Interviewer: The target is a butterfly protein with a lipocalin/cytosolic fatty-acid binding domain. Its sequence is: MAYFGKVFTLEKNENFEGFINSLGLPKEKVDSYVKSKSSQKIEKDGDGYIITSTTSLGVTEMKFKPGVEFDQQLVPEIVTKNVITVDGDKFTQVQKAGGKTITYVREFSPDNLVVTITSDFWDGVAKRIYV

The starting design, a 94-residue minibinder, is: MSEKAKEFLKKVAEAKETGEFKLGPTHMVAFKRGDRIILIEVMYDEDEGAYWLFLARLEKGEVPFNYDDEKRIEAEDLLDEVREALEDALKELQ

Predicted structure:
Amino acid sequence: MAYFGKVFTLEKNENFEGFINSLGLPKEKVDSYVKSKSSQKIEKDGDGYIITSTTSLGVTEMKFKPGVEFDQQLVPEIVTKNVITVDGDKFTQVQKAGGKTITYVREFSPDNLVVTITSDFWDGVAKRIYV
Amino acid sequence: MSEKAKEFLKKVAEAKETGEFKLGPTHMVAFKRGDRIILIEVMYDEDEGAYWLFLARLEKGEVPFNYDDEKRIEAEDLLDEVREALEDALKELQ
């Protein structure tokens, strides 16, 4: 696949501020997220994958197998449950925290990555377009 | 104050000295008792030249969508304010 190992850099957001505001975060954190630079890459890892995300908050890795639940932690005490399913070039992440659900649909191509964000607590749709 | 709290205060002091706040993340620590969790975050706002302290009270399984307290802190007061927040959080959880 032409996109494995390629670093995609955030080019634009669509309605992302609406999503971040729906979280109820302090204004300063909202501003930080909206202004934050972001890049991502996806790599094969045996029968699974690694998604590496780089932001002004640091570098994180999600190592996963399709359909297998994995944890992602902010700190050891605060952990979300995640499942990523794969359909061709489409990687659908369902993240669960405290009875709430956020869905990230990542669509990879040789030229871009489009991330679509929805949730069960906000009626909008956000997109982040990476090149 | 617990060892975890002392280590966090040391990390904040070191990050202030080395400029790590300008390069990256908010610094975070959480304390848990049973299902109750208190998260403390320290963020540097480069545009204002000031720090922010955020506190979230959570239950097991939650993430910090809503914050209960937020405070703008000048650089010379940072370590004292963070120490006080850590002590208050530990007392609240006892």
């Amino acid at each position: 696949m032409a996109y494995f190992g390629k670093v995609f850099t955030l080019e634009k957001n669509e309605n992302f501020e609406g999503f971040i505001n729906s979280l109820g975060l302090p204004k300063e954190k909202v501003d930080s997220y909206v202004k934050s630079k972001s890049s991502q890459k996806i790599e094969k890892d045996g029968d699974g994958y690694i998604i590496t995300s780089t932001t002004s908050l640091g570098v994180t890795e999600m190592k996963f197998k399709p359909g297998v639940e994995f944890d992602q932690q902010l700190v050891p005490e605060i952990v979300t449950k995640n499942v990523i399913t794969v359909d061709g070039d489409k990687f659908t992440q369902v993240q669960k925290a405290g009875g709430k659900t956020i869905t990230y649909v990542r669509e990879f191509s040789p030229d871009n990555l489009v991330v679509t964000i929805t949730s069960d607590f906000w009626d909008g749709v956000a997109k982040r377009i990476y090149v | 104050m617990s060892e975890k709290a002392k280590e966090f205060l040391k990390k904040v002091a070191e990050a202030k000295e080395t400029g790590e706040f300008k390069l990256g993340p908010t610094h975070m620590v959480a304390f848990k008792r049973g299902d109750r969790i208190i998260l403390i975050e320290v963020m540097y706002d480069e545009d204002e030249g000031a720090y922010w302290l955020f506190l979230a009270r959570l239950e097991k399984g939650e993430v910090p969508f809503n914050y209960d307290d937020e405070k703008r802190i000048e650089a010379e007061d940072l370590l004292d304010e963070v120490r006080e927040a850590l002590e208050d959080a530990l007392k609240e959880l006892q």

Where do they meet?

Designer: The binder's strands and a long loop cover the target's hydrophobic L74 and I78 and the region around its P26. Binder K4, E41 and D47 form salt bridges with target E77, K29 and K35, respectively. All structures and outcomes here are computed, with no experimental testing.

Interviewer: The baseline is always the best design so far. Would you keep or drop H to R at position 27?

Designer: Keep it; predicted binding improves, and this becomes the baseline. Neither side chain steadily touches the target. Binder P25 and T26 gain contacts with target S56 and L57 while contacts elsewhere lapse, so the benefit may be indirect.

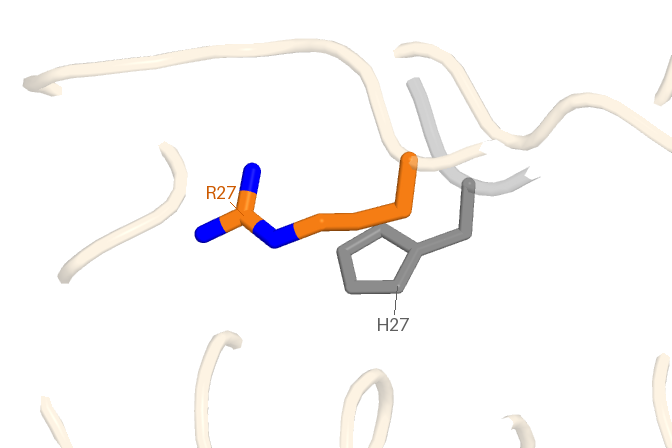
H to R at position 27, with no target residue close enough to draw; close-ups show old side chains gray, new ones orange and target residues blue. Only one of the repeated predictions is pictured each time, with dashes for its possible hydrogen bonds; a bond that most other predictions lack is treated as absent in the text.

Interviewer: Do P to F at position 25, E to A at 62, N to H at 66 and E to Q at 70 make a better or worse binder?

Designer: A worse one, by prediction. Binder F25 reaches target G58, and Q70 replaces a like-charge pairing with a hydrogen bond to target E28. Both look helpful, but binder T26 and M43 stop packing against target L57 and E28. The contacts single out no culprit.

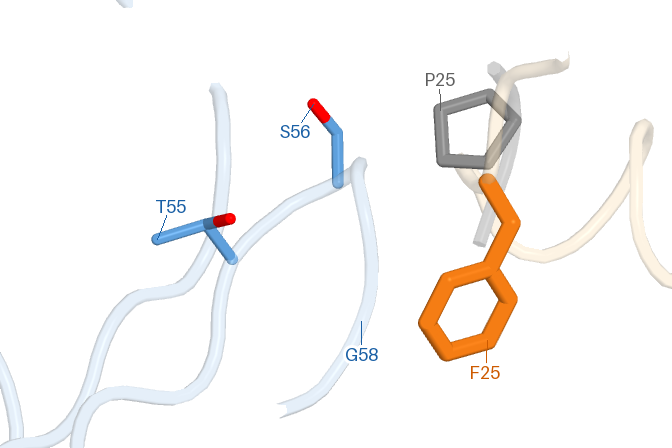
P to F at position 25, with target T55, S56 and G58.

Interviewer: Say we combine P to Y at position 25 with E to F at 41. Gain, loss or no real change?

Designer: A large predicted loss, with no reliable docking arrangement. Phenylalanine cannot keep binder E41's salt bridge to target K29, a plausible cause, though the bulky tyrosine may contribute.

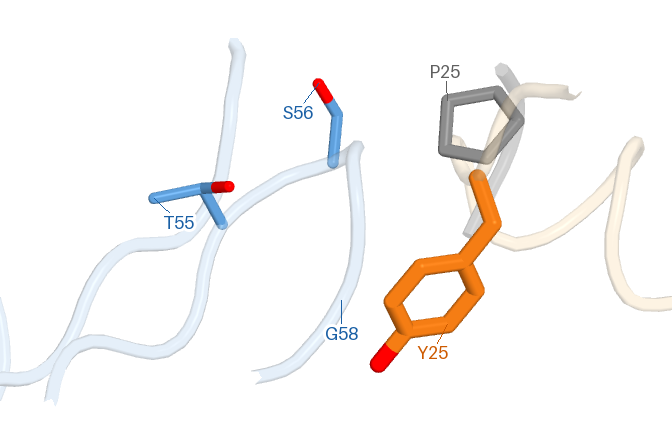
P to Y at position 25, overlaid on the baseline's pose, with target T55, S56 and G58.

Interviewer: Up, down or flat for P to F at position 64?

Designer: Sharply down, in the model. The proline rests against target L74 and I78. The phenylalanine instead faces target L23, K100 and F121, while binder F65 takes over the vacated spot. Binder L39, L58 and V63 all lose target I78. Proline's rigid ring probably holds this loop in register.

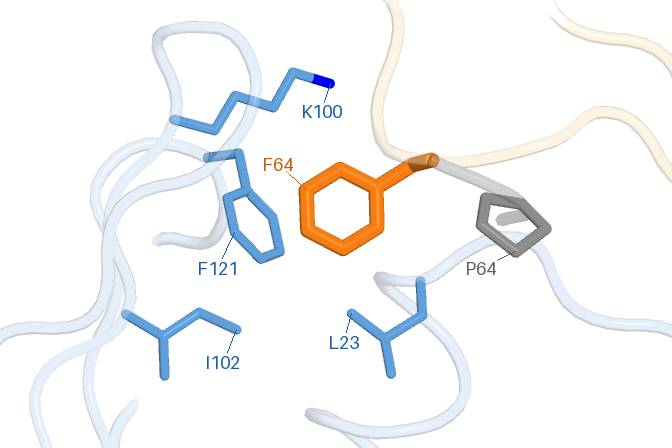
P to F at position 64, with the old binder overlaid on the new pose, beside target L23, K100, I102 and F121.

Interviewer: True or false: a mutant with P to I at position 64 and Y to Q at 67 binds about as well as the baseline.

Designer: False; it is predicted to bind far worse and has no dependable pose. It removes the loop's proline and the aromatic ring lying against target L25, P26 and K29. Either loss could matter.

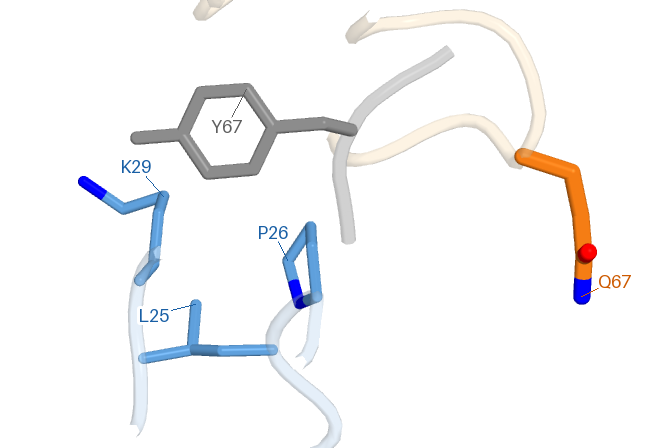
Y to Q at position 67, overlaid on the baseline's pose, with target L25, P26 and K29.

Interviewer: Take K to E at position 11, L to E at 23, G to K at 24 and P to L at 25. Better, worse or the same?

Designer: Better, as predicted, and all four carry forward. Binder L25 packs against target S56 and L57 and makes a backbone hydrogen bond with S56. Unlike proline, leucine has a backbone NH to donate, which may help. Binder E23 and K24 only graze that loop, and E11 has no steady contact, but the credit stays shared.

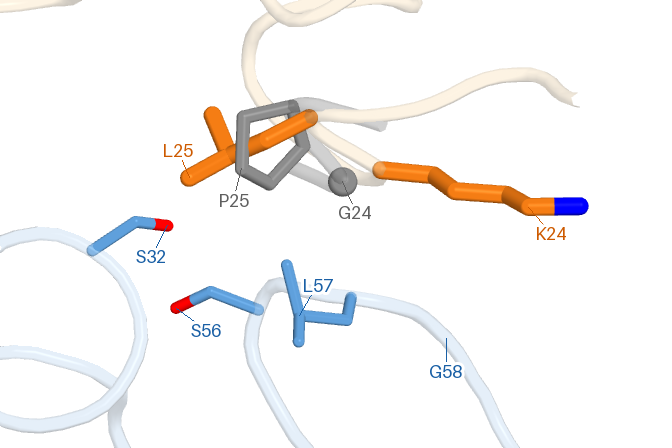
P to L at position 25 and G to K at 24, with target S32, S56, L57 and G58.

Interviewer: Keep or drop I to V at position 37, E to S at 41, P to V at 64 and N to Q at 66?

Designer: Drop them; predicted binding suffers badly, and the binder cannot be placed with confidence. The mutant removes both the salt bridge to target K29 and the loop's proline, and shortens a side chain touching target E77 and I78. Their separate effects are unknown.

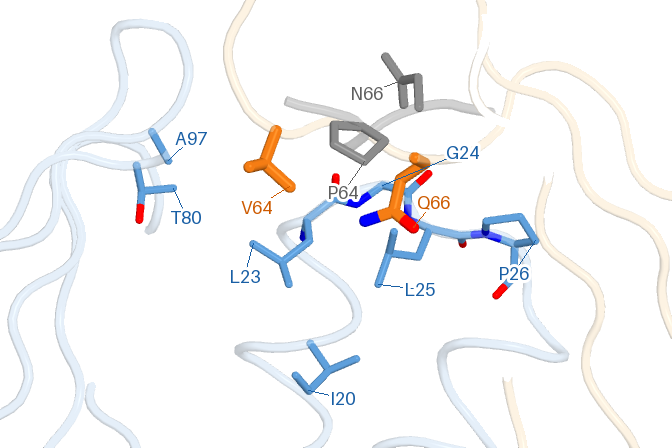
N to Q at position 66 and P to V at 64, overlaid on the baseline's pose, with target residues including G24, P26 and A97.

Interviewer: Is it a better or worse binder with E to Q at position 41, F to W at 54, V to F at 63 and Y to L at 67?

Designer: A much worse one, the model says. Binder F63 spreads across target T80, A97, K100 and their neighbours, but leaves I78. Meanwhile, Q41 loses the salt bridge to target K29, W54 loses target P26, and L67 keeps only P26. The new packing apparently cannot offset a weaker grip around that proline and lysine.

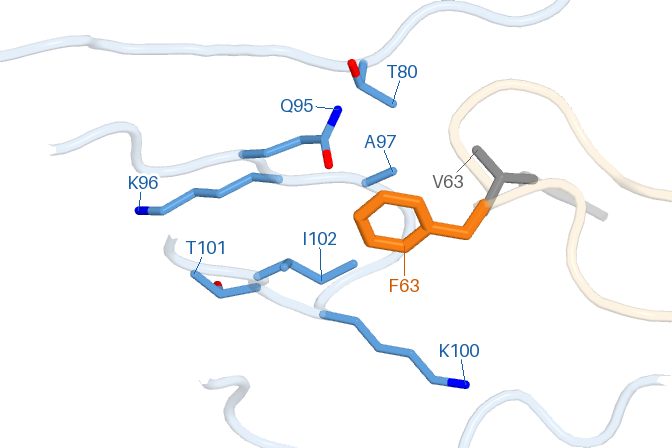
V to F at position 63, with target residues including T80, A97 and K100.

Interviewer: Gain, loss or no real change from G to A at position 61?

Designer: No real predicted change, so glycine stays. The alanine meets target I78, and binder E62 pairs with target K100, but binder L39 and L58 lose I78. The trades seem to cancel.

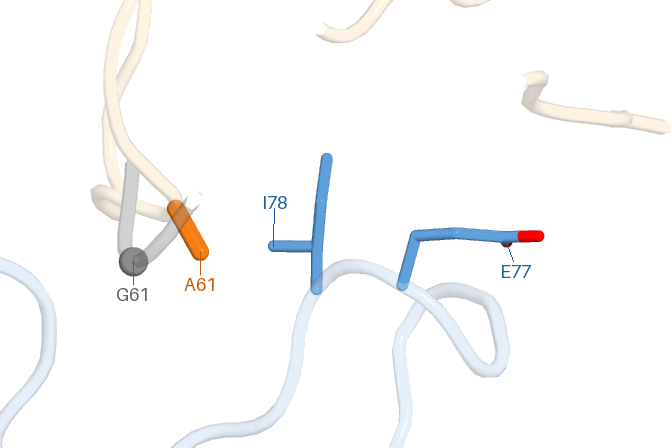
G to A at position 61, with target E77 and I78.

Interviewer: Up, down or flat for L to F at position 39 with E to I at 70?

Designer: Up, by prediction, and both join the baseline. Binder F39 adds target L74 to the V75 and I78 that leucine covers. Binder I70 removes a negative charge near target E28 and packs against target P26. Fuller hydrophobic coverage and less repulsion are both plausible reasons.

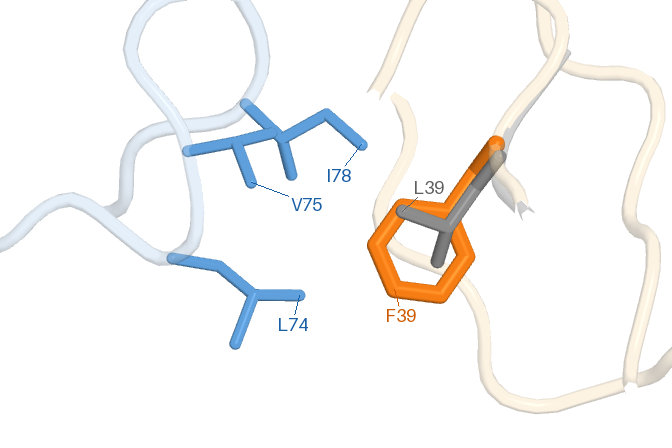
L to F at position 39, with target L74, V75 and I78.

Interviewer: True or false: E to K at position 23, I to T at 37, V to T at 63 and I to F at 70 leave binding about equal.

Designer: False; modelled binding is far worse. Binder T37 loses a light touch on target E77 and I78, T63 brings a polar group against target I78 and A97, and F54 loses target E28. Binder K23 and F70 keep the old partners, so the contacts only partly explain the drop.

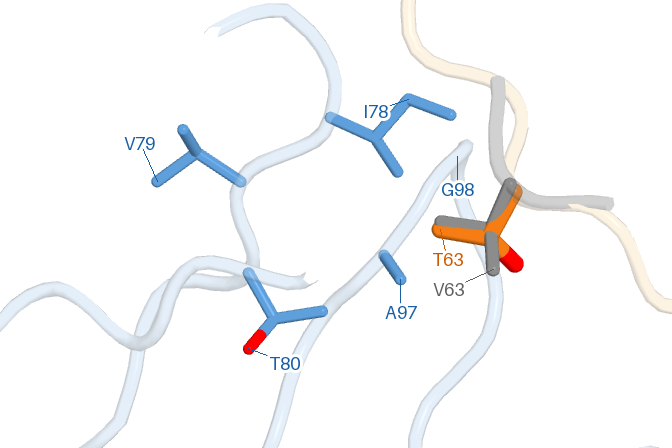
V to T at position 63, with target I78, V79, T80, A97 and G98.

Interviewer: Is L to F at position 58 better, worse or the same?

Designer: Far worse, in the prediction. Both side chains touch target I78, but binder P64 now loses target L74. The larger ring may crowd an already filled patch and shift the loop.

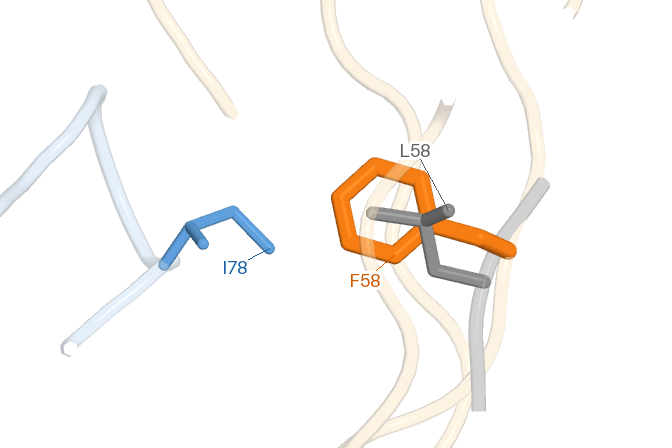
L to F at position 58, with target I78.

Interviewer: Would you keep A to G at position 30, K to V at 32, F to G at 39 and I to V at 70?

Designer: No; expected binding suffers greatly. Binder G39 gives up all packing on target L74, V75 and I78, probably leaving a hollow. Binder G30 only brushes target E77, and V32 removes a positive charge beside it. Binder V70 still meets target P26.

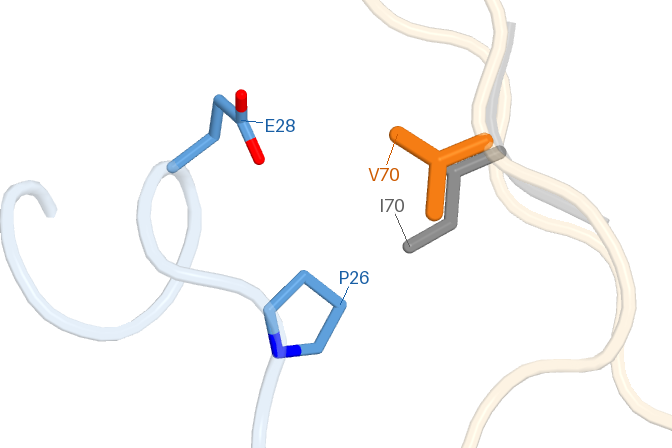
I to V at position 70, with target P26 and E28.

Interviewer: Do E to Q at position 23 and E to P at 41 make a better or worse binder?

Designer: A far worse one, as computed, with no trustworthy pose. Binder E23 only skims target S56, so I suspect position 41: proline removes the salt bridge to target K29 and tends to disrupt a strand.

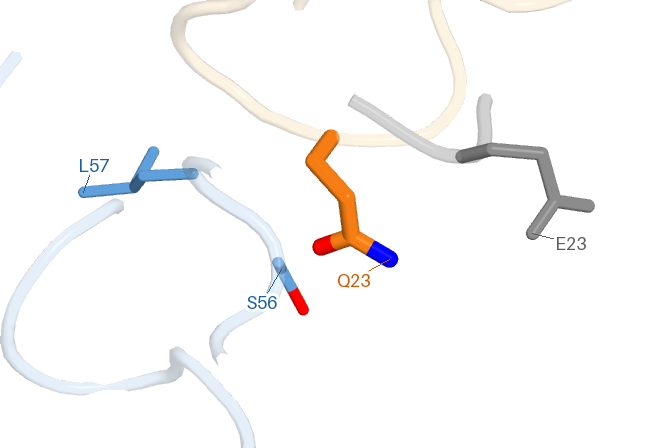
E to Q at position 23, overlaid on the baseline's pose, with target S56 and L57.

Interviewer: Say we pair F to M at position 54 with V to A at 63. Gain, loss or no real change?

Designer: A heavy predicted loss. Binder M54 keeps target K29 but loses P26 and E28, and binder Y67 also lets go of P26 and K29. The small A63 hardly reaches target A97. The two aromatics may support each other, though neither edit is isolated.

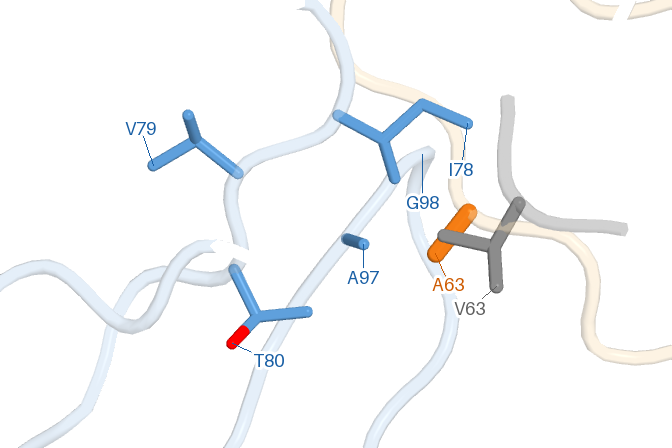
V to A at position 63, with target I78, V79, T80, A97 and G98.

Interviewer: Up, down or flat for I to V at position 70 alone?

Designer: Flat, by prediction, so isoleucine stays. Valine still packs against target P26, which suggests that the earlier mutant containing it suffers from its other edits.

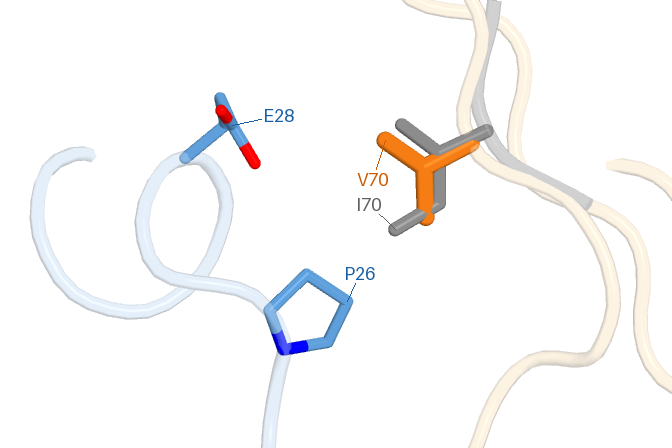
I to V at position 70, with target P26 and E28.

Interviewer: True or false: N to A at position 66 binds about as well as the baseline.

Designer: True, in the model, and asparagine stays. Both residues merely graze target G24, so this side chain seems to contribute little.

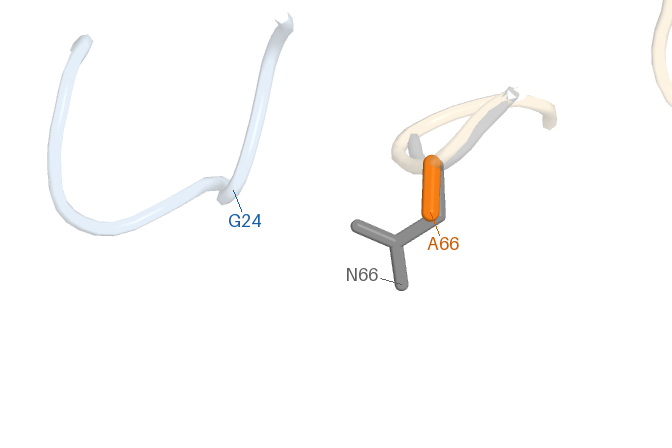
N to A at position 66, with target G24.

Interviewer: Which design is best overall?

Designer: The one with R27, E11, E23, K24, L25, F39 and I70. Its modelled interface is confident, and it is predicted to bind far better than the start. Its sequence is: MSEKAKEFLKEVAEAKETGEFKEKLTRMVAFKRGDRIIFIEVMYDEDEGAYWLFLARLEKGEVPFNYDDIKRIEAEDLLDEVREALEDALKELQ

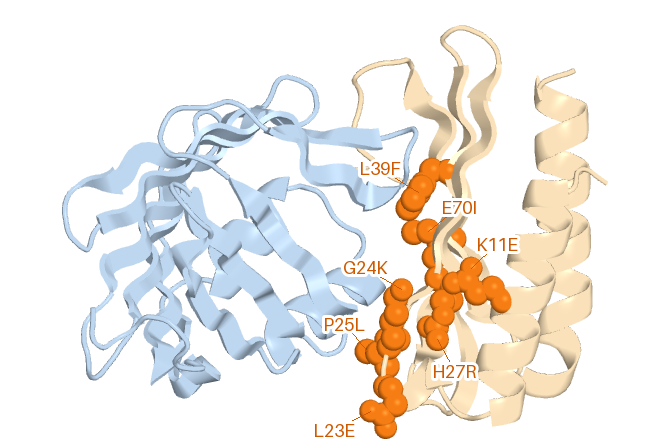
The final complex, with the target pale blue, the binder pale orange and side chains that differ from the start as orange spheres.

Interviewer: What does this target want from a binder?

Designer: The predictions favor closely fitted hydrophobic cover for target L74, V75 and I78: binder F39, L58 and a rigid P64. Around target P26 and K29, they favor aromatics at binder 54 and 67, isoleucine or valine at 70, and glutamate at 41. Binder L25 suits the target's S56 and L57, and V63 fits beside its A97.

They argue against phenylalanine at binder 58 or 64, each costly alone. With less certainty, since those edits come in groups, avoid removing the charge at 41, hollowing out 39, replacing the rings at 54 and 67, or placing an acid at 70 beside target E28.